Engineer: The target is the transcription antitermination protein NusB from Alphaproteobacteria: MTTPTPRKPITKANSAPRTTARLAAVQALYEMEVAGKTGHEVVPRFVARGFAGALDQEDATPADPHFFEQLVLGVADEMPALDRLLSDSLTPEGHLARLEVVLRAIMRLGAYELVAMTDVPARVVITEYVQLAEAFFSNREPALVNGVLDRLARDVRAGEMASAATPPLDTATNGEPGT

The starting minibinder is: MSFEEAHRRLDKAAKRAVEIINTGKGTKEEREALIKEAVKIVEILRAAGTPHQMFLDYNQELIDKLEALN

Modelled complex:
């Protein structure tokens, strides 16, 4: 029997500061929207307290402060364009403004990473933000995040998404060359 | 109460609280109702733990500011 023992993923340790930064960015965007504050007003509050008091996680991996700042300020600077892209990826009945503040923040951050941070594979970005949505919500919301971000990724990362297609799940293509 | 409903209700209460704090408007009855609502939701989210509790400090600041207006 040749069943190799799975190695512990080292990439989890390298990605944990960015995962923590994404969660902190959700909190920062929440405060921006609820308080009507700018990213420039909110980011220093998080940097000054070192993220630890905000996350209630004494043993948590520290957030990547540069990545956090990129996310929050990037979303703040590009919010009208991000909201337009998100609204185009929602159904006609879907309204970005009607979502929970946390859910809207998750979508805005995911959209920003897909558009502006092409060093991270689109499927990794989508997975991170779906997992954040799953941490807050248990019903339709994670599936909504997945659908919206997947549609957006197929638009802004079309080449990457086409090459990443999984053949067993493509039975819905009807086997026809598409128009 | 689901977490979806809790977050939705807290969003509404928090945004109204900020509006009242910034304008000084709102009746004492409205401020008291908002405080009661926000305290209820904060306790639910505190019990839920991570990640829900990450919003508690900010919402407690809003509650304290509303109480100061009473």

Analyst: The structures and binding outcomes here are all computed predictions, with no measurements behind them.

Engineer: Is the binder's K15F variant expected to keep, gain or lose binding?

Analyst: It is likely to lose a great deal. In helix 1, K15 forms a salt bridge with target E33, despite lying near the target's positive R104. With phenylalanine, no reliable binding arrangement emerges, suggesting that the bridge is worth more than relief from repulsion.

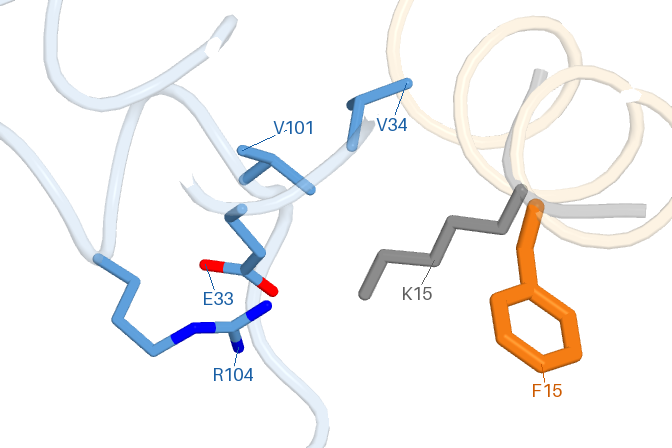
K15F overlaid on the earlier pose, with the old side chain gray, the new one orange, and target E33, V34, V101 and R104 blue. These views use one predicted model apiece and draw its polar contacts as dashes; the text goes by what most predictions agree on, which may be fewer bonds.

Engineer: If we make D11N, do we lose affinity?

Analyst: Yes, predicted affinity falls sharply. D11, in helix 1, rests against target V101 and hydrogen bonds to its backbone. Asparagine is similar in size, yet the variant cannot be placed with confidence. A charged carboxylate may be the better acceptor for that bond.

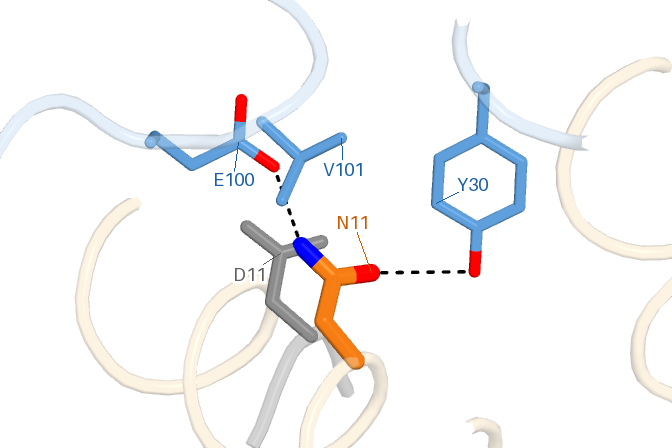
D11N with target Y30, E100 and V101.

Engineer: Is binding better after E4W, or not?

Analyst: It is predicted to be much worse. Early in helix 1, E4 meets target F137, N139 and E141, hydrogen bonding to N139. The variant has no dependable pose, perhaps because a bulky ring cannot replace that polar contact.

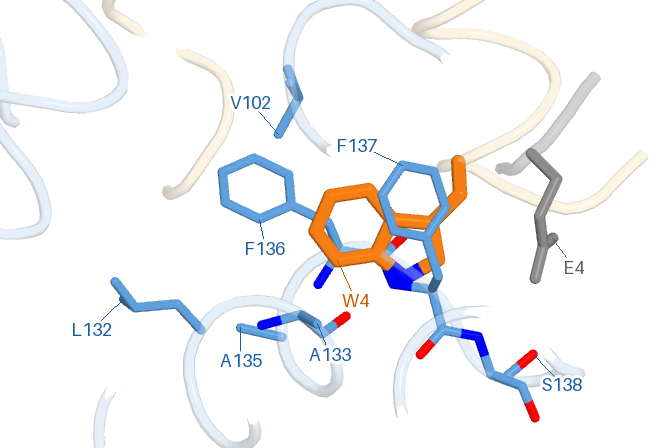
E4W overlaid on the earlier pose, with target F136, F137 and S138.

Engineer: How does L10Y alter the way the binder recognises the target?

Analyst: Modelled recognition worsens greatly. L10, in helix 1, only grazes target Y30, and tyrosine leaves the binder's placement uncertain. So slight a contact doesn't explain the loss, though the larger ring might disturb the binder's own packing.

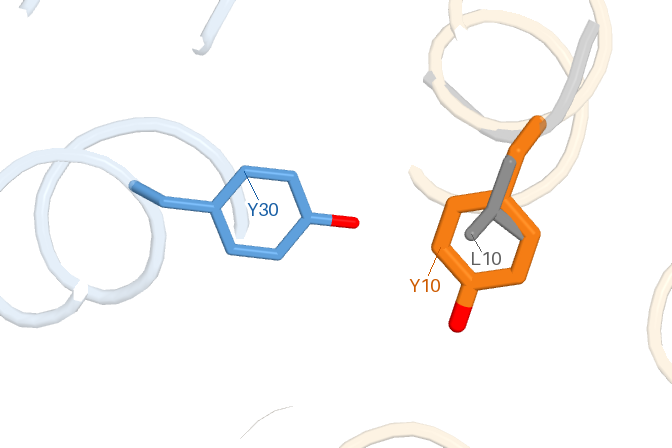
L10Y overlaid on the earlier pose, with target Y30.

Engineer: Should we expect F55I to keep, gain or lose binding?

Analyst: Likely to keep it. In helix 3, F55 nestles among target Q27, Y30, V102 and F136. Isoleucine retains Q27 and Y30 and adds a hydrogen bond from its backbone to Q27. Elsewhere, binder E4 loses its bond to target N139, and binder M54 leaves target F136. A smaller hydrophobic group seems adequate, but the working design keeps F55.

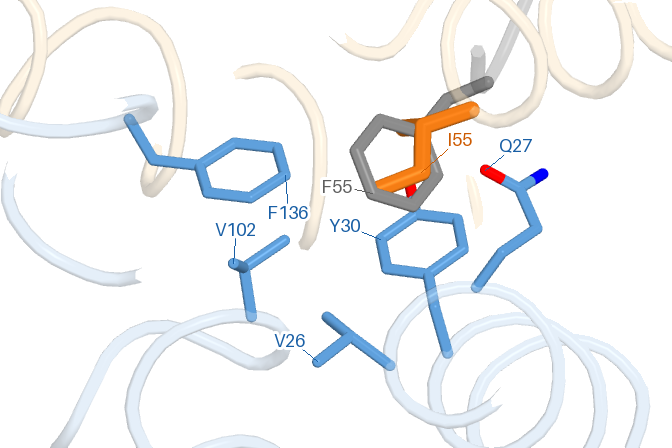
F55I with target Q27, Y30, V102 and F136.

Engineer: Does E4L cost us affinity?

Analyst: Yes, computed affinity drops steeply, and no convincing complex forms. Leucine removes the charge clash with target E141 but, like tryptophan, cannot accept a side-chain hydrogen bond from target N139. Both results suggest this loop prefers a polar partner.

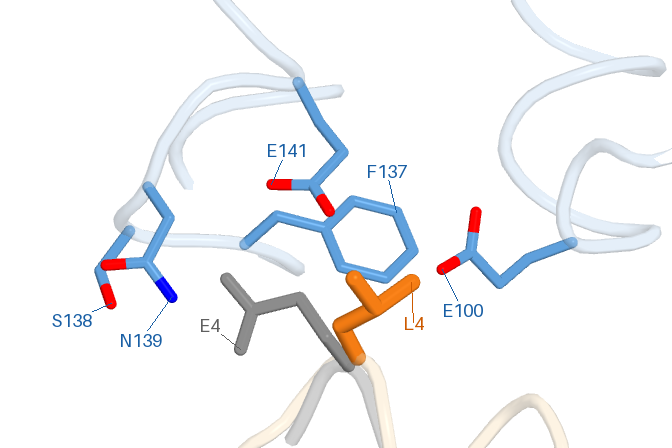
E4L overlaid on the earlier pose, with target F137, N139 and E141.

Engineer: Is binding better with N59Y?

Analyst: No, the prediction is far worse. N59, in helix 3, hydrogen bonds to target Y30, whereas the variant finds no settled position. Tyrosine can hydrogen bond too, but probably reaches too far to replace the short amide.

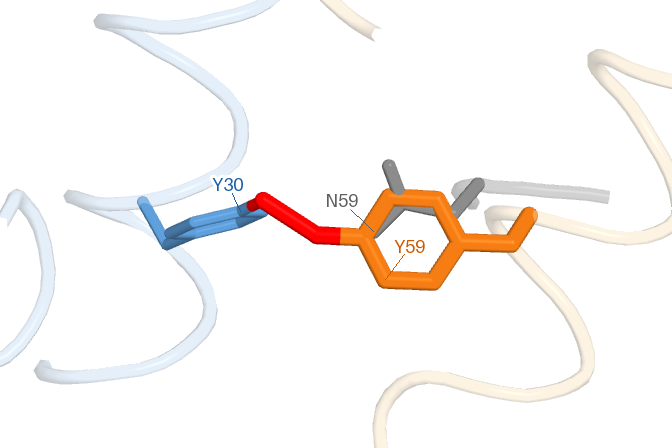
N59Y with target Y30.

Engineer: What does F55S do to recognition?

Analyst: Predicted recognition deteriorates badly, leaving no trustworthy pose. Serine is small and polar, so it presumably cannot cover the surface around target Y30 as phenylalanine and isoleucine do.

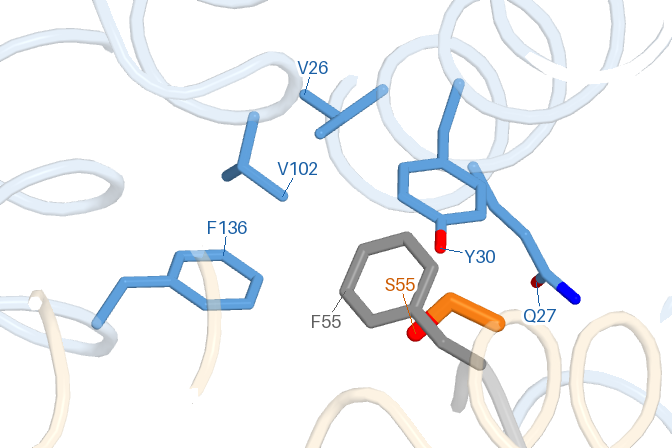
F55S overlaid on the earlier pose, with target Q27, Y30, V102 and F136.

Engineer: Would F3M be expected to keep, gain or lose binding?

Analyst: Likely to gain binding, and the mutation joins the working design. Near the start of helix 1, either residue only brushes target F136 and F137, while binder M54 gains contact with target V26. Flexible methionine may let the binder settle differently, but the local contacts don't explain the gain.

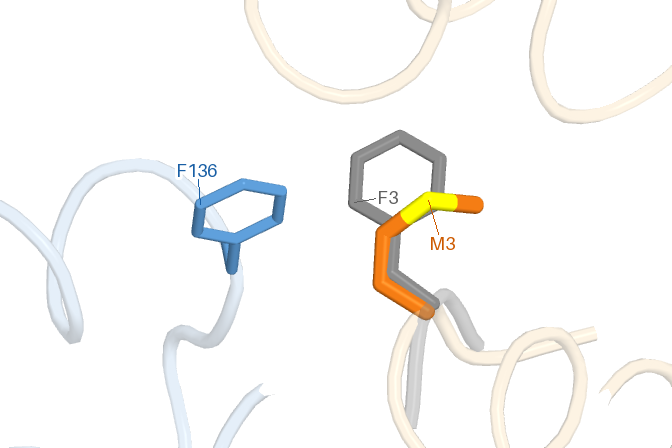
F3M with target F136.

Engineer: If we add P51V, do we lose affinity?

Analyst: No, predicted affinity rises, so the working design now carries F3M and P51V. In the loop before helix 3, P51 lies against target A135 and F136. Valine keeps the F136 contact and forms a backbone-to-backbone hydrogen bond with A135, plausibly through the NH that proline lacks.

Binder M3 now sits against target F136 and F137, and binder H7 bonds to the F136 backbone. In exchange, binder M54 gives up its contacts with target V26 and F136 and its hydrogen bond to target Q27.

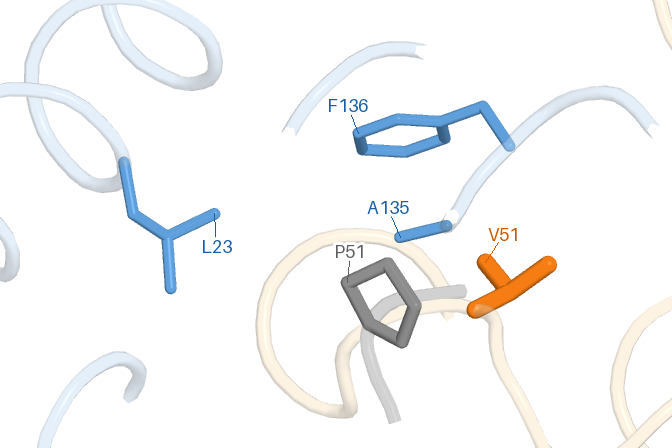
P51V with target L23, A135 and F136.

Engineer: Is binding better after N59F, or not?

Analyst: It is computed to be much worse. Phenylalanine touches target Y30 but loses the hydrogen bond. Binder D11 now bonds to Y30 and binder F55 gains packing against target Q27, but binder M3 loses target F136 and F137, and binder H7 its packing against F136. As with tyrosine, a ring seems a poor substitute for the amide.

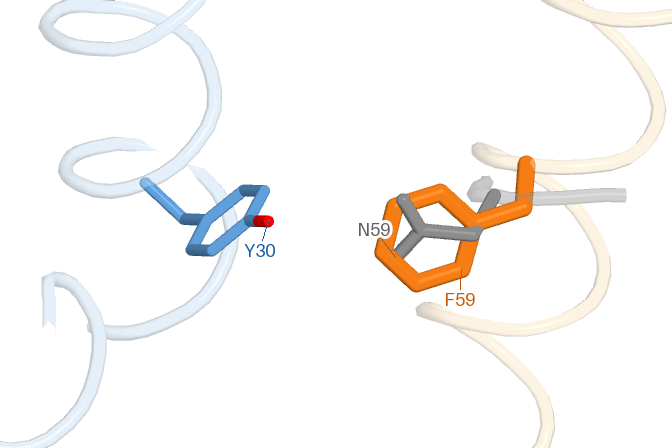
N59F with target Y30.

Engineer: How does F55D alter recognition?

Analyst: Modelled recognition is far poorer, with no clear docking arrangement. In the working design, F55 contacts target Y30, V102 and F136. Aspartate would bury a charge among them, which is probably costly and fits the preference for a hydrophobic residue.

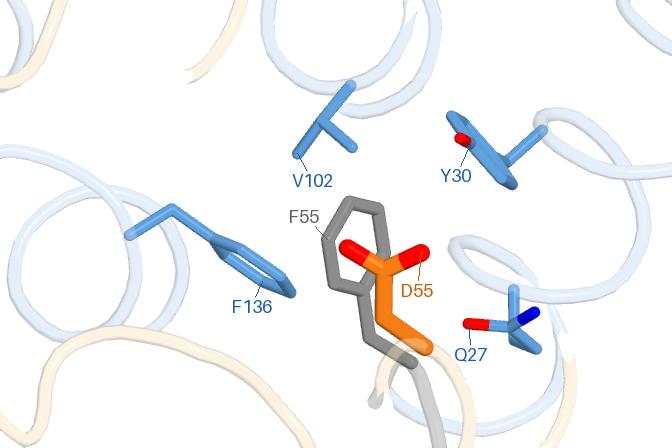
F55D overlaid on the earlier pose, with target Q27, Y30, V102 and F136.

Engineer: Is E61D expected to keep, gain or lose binding?

Analyst: Likely to keep it. E61, in helix 3, forms a salt bridge with target R45 in the starting design, but now only skims target R45 and R49. The shorter aspartate makes no lasting contact, so there is apparently little to lose. E61 stays.

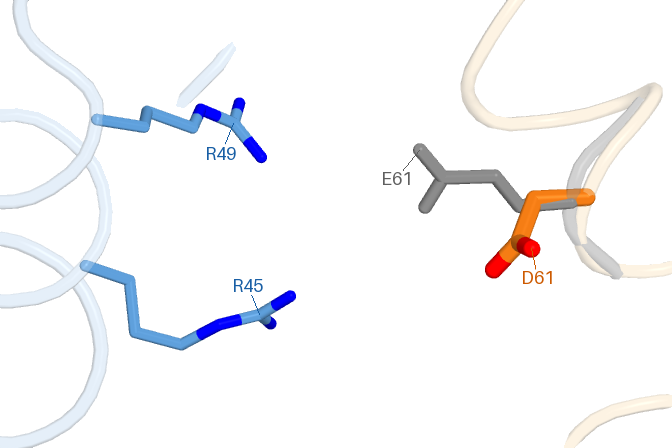
E61D with target R45 and R49.

Engineer: Do we lose affinity with H7M?

Analyst: No, predicted affinity is about the same. H7, in helix 1, touches target E100, F136 and F137 and bonds to the F136 backbone. Methionine trades that bond and E100 for target V102, while binder M3 loses target F137. Hydrophobic packing may offset the losses. H7 stays.

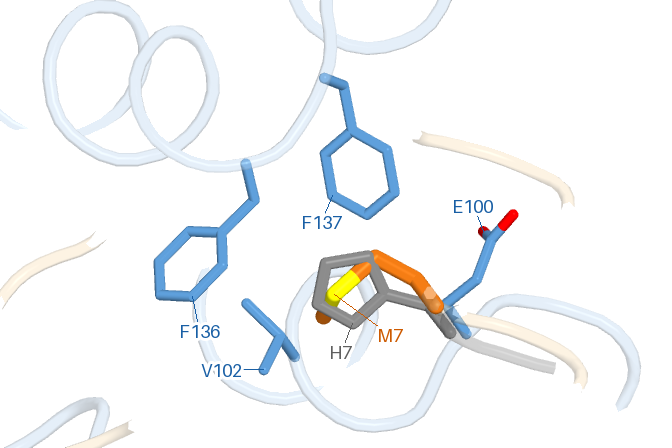
H7M with target E100, V102, F136 and F137.

Engineer: Is binding better after R8H?

Analyst: Not better; essentially unchanged in the prediction. In helix 1, R8 forms a salt bridge with target E100. Histidine still lies against E100 and hydrogen bonds instead, which may suffice. Binder E4 loses its packing with target E141 and nears the like-charged E100. R8 stays.

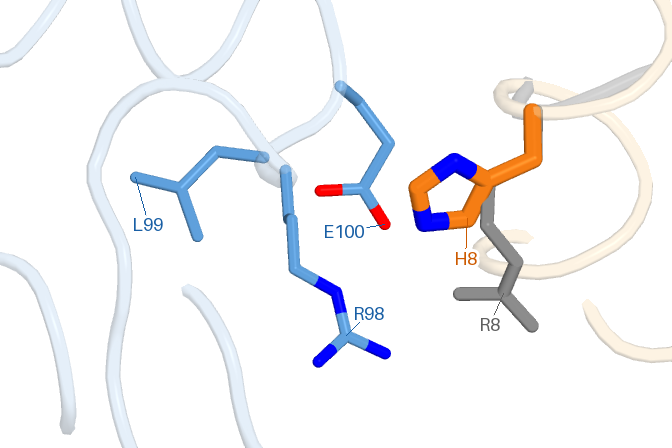
R8H with target R98, L99 and E100.

Engineer: How does Y58R change recognition?

Analyst: Predicted recognition worsens severely. Y58, in helix 3, lies against target Y30 and E31. Arginine could in principle pair with E31, yet no credible pose results, suggesting that the aromatic ring matters more.

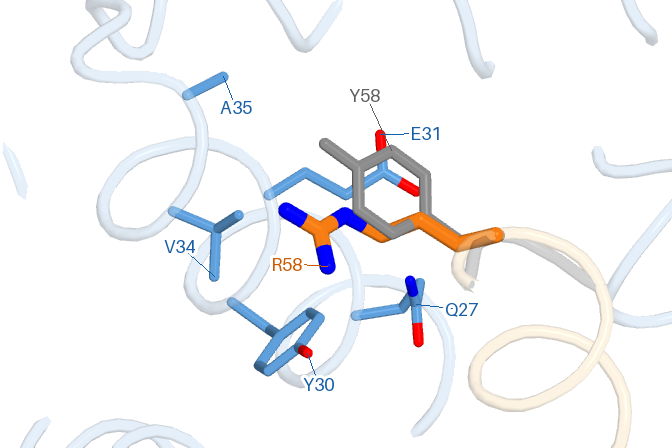
Y58R overlaid on the earlier pose, with target Y30, E31 and V34.

Engineer: Which design comes out best overall?

Analyst: The one carrying F3M and P51V, which has a confidently modelled interface and is predicted to bind far better than the start: MSMEEAHRRLDKAAKRAVEIINTGKGTKEEREALIKEAVKIVEILRAAGTVHQMFLDYNQELIDKLEALN

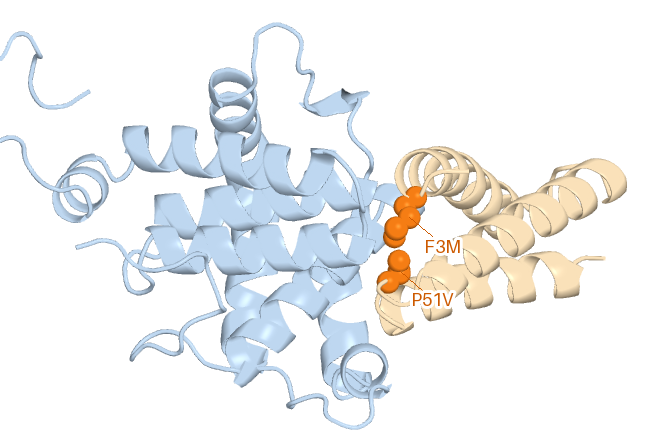
The final complex, with the target pale blue, the binder pale orange, and binder M3 and V51 as orange spheres.

Engineer: What does this target want from a binder?

Analyst: Along helix 1, the predictions favor E4 bonding to the target's N139 loop, D11 to the target's V101 backbone, and positive K15 opposite target E33. In helix 3, they favor a hydrophobic residue at 55, aromatic Y58 and small, polar N59, all around target Y30. Near target A135 and F136, they prefer methionine at binder position 3 and valine, with its free backbone NH, at 51.

Binder positions 7, 8 and 61 tolerate the substitutions tried. The predictions argue against removing the charges at 4, 11 and 15, putting aromatic rings at 10 or 59, placing small polar or acidic groups at 55, and exchanging the ring at 58 for arginine.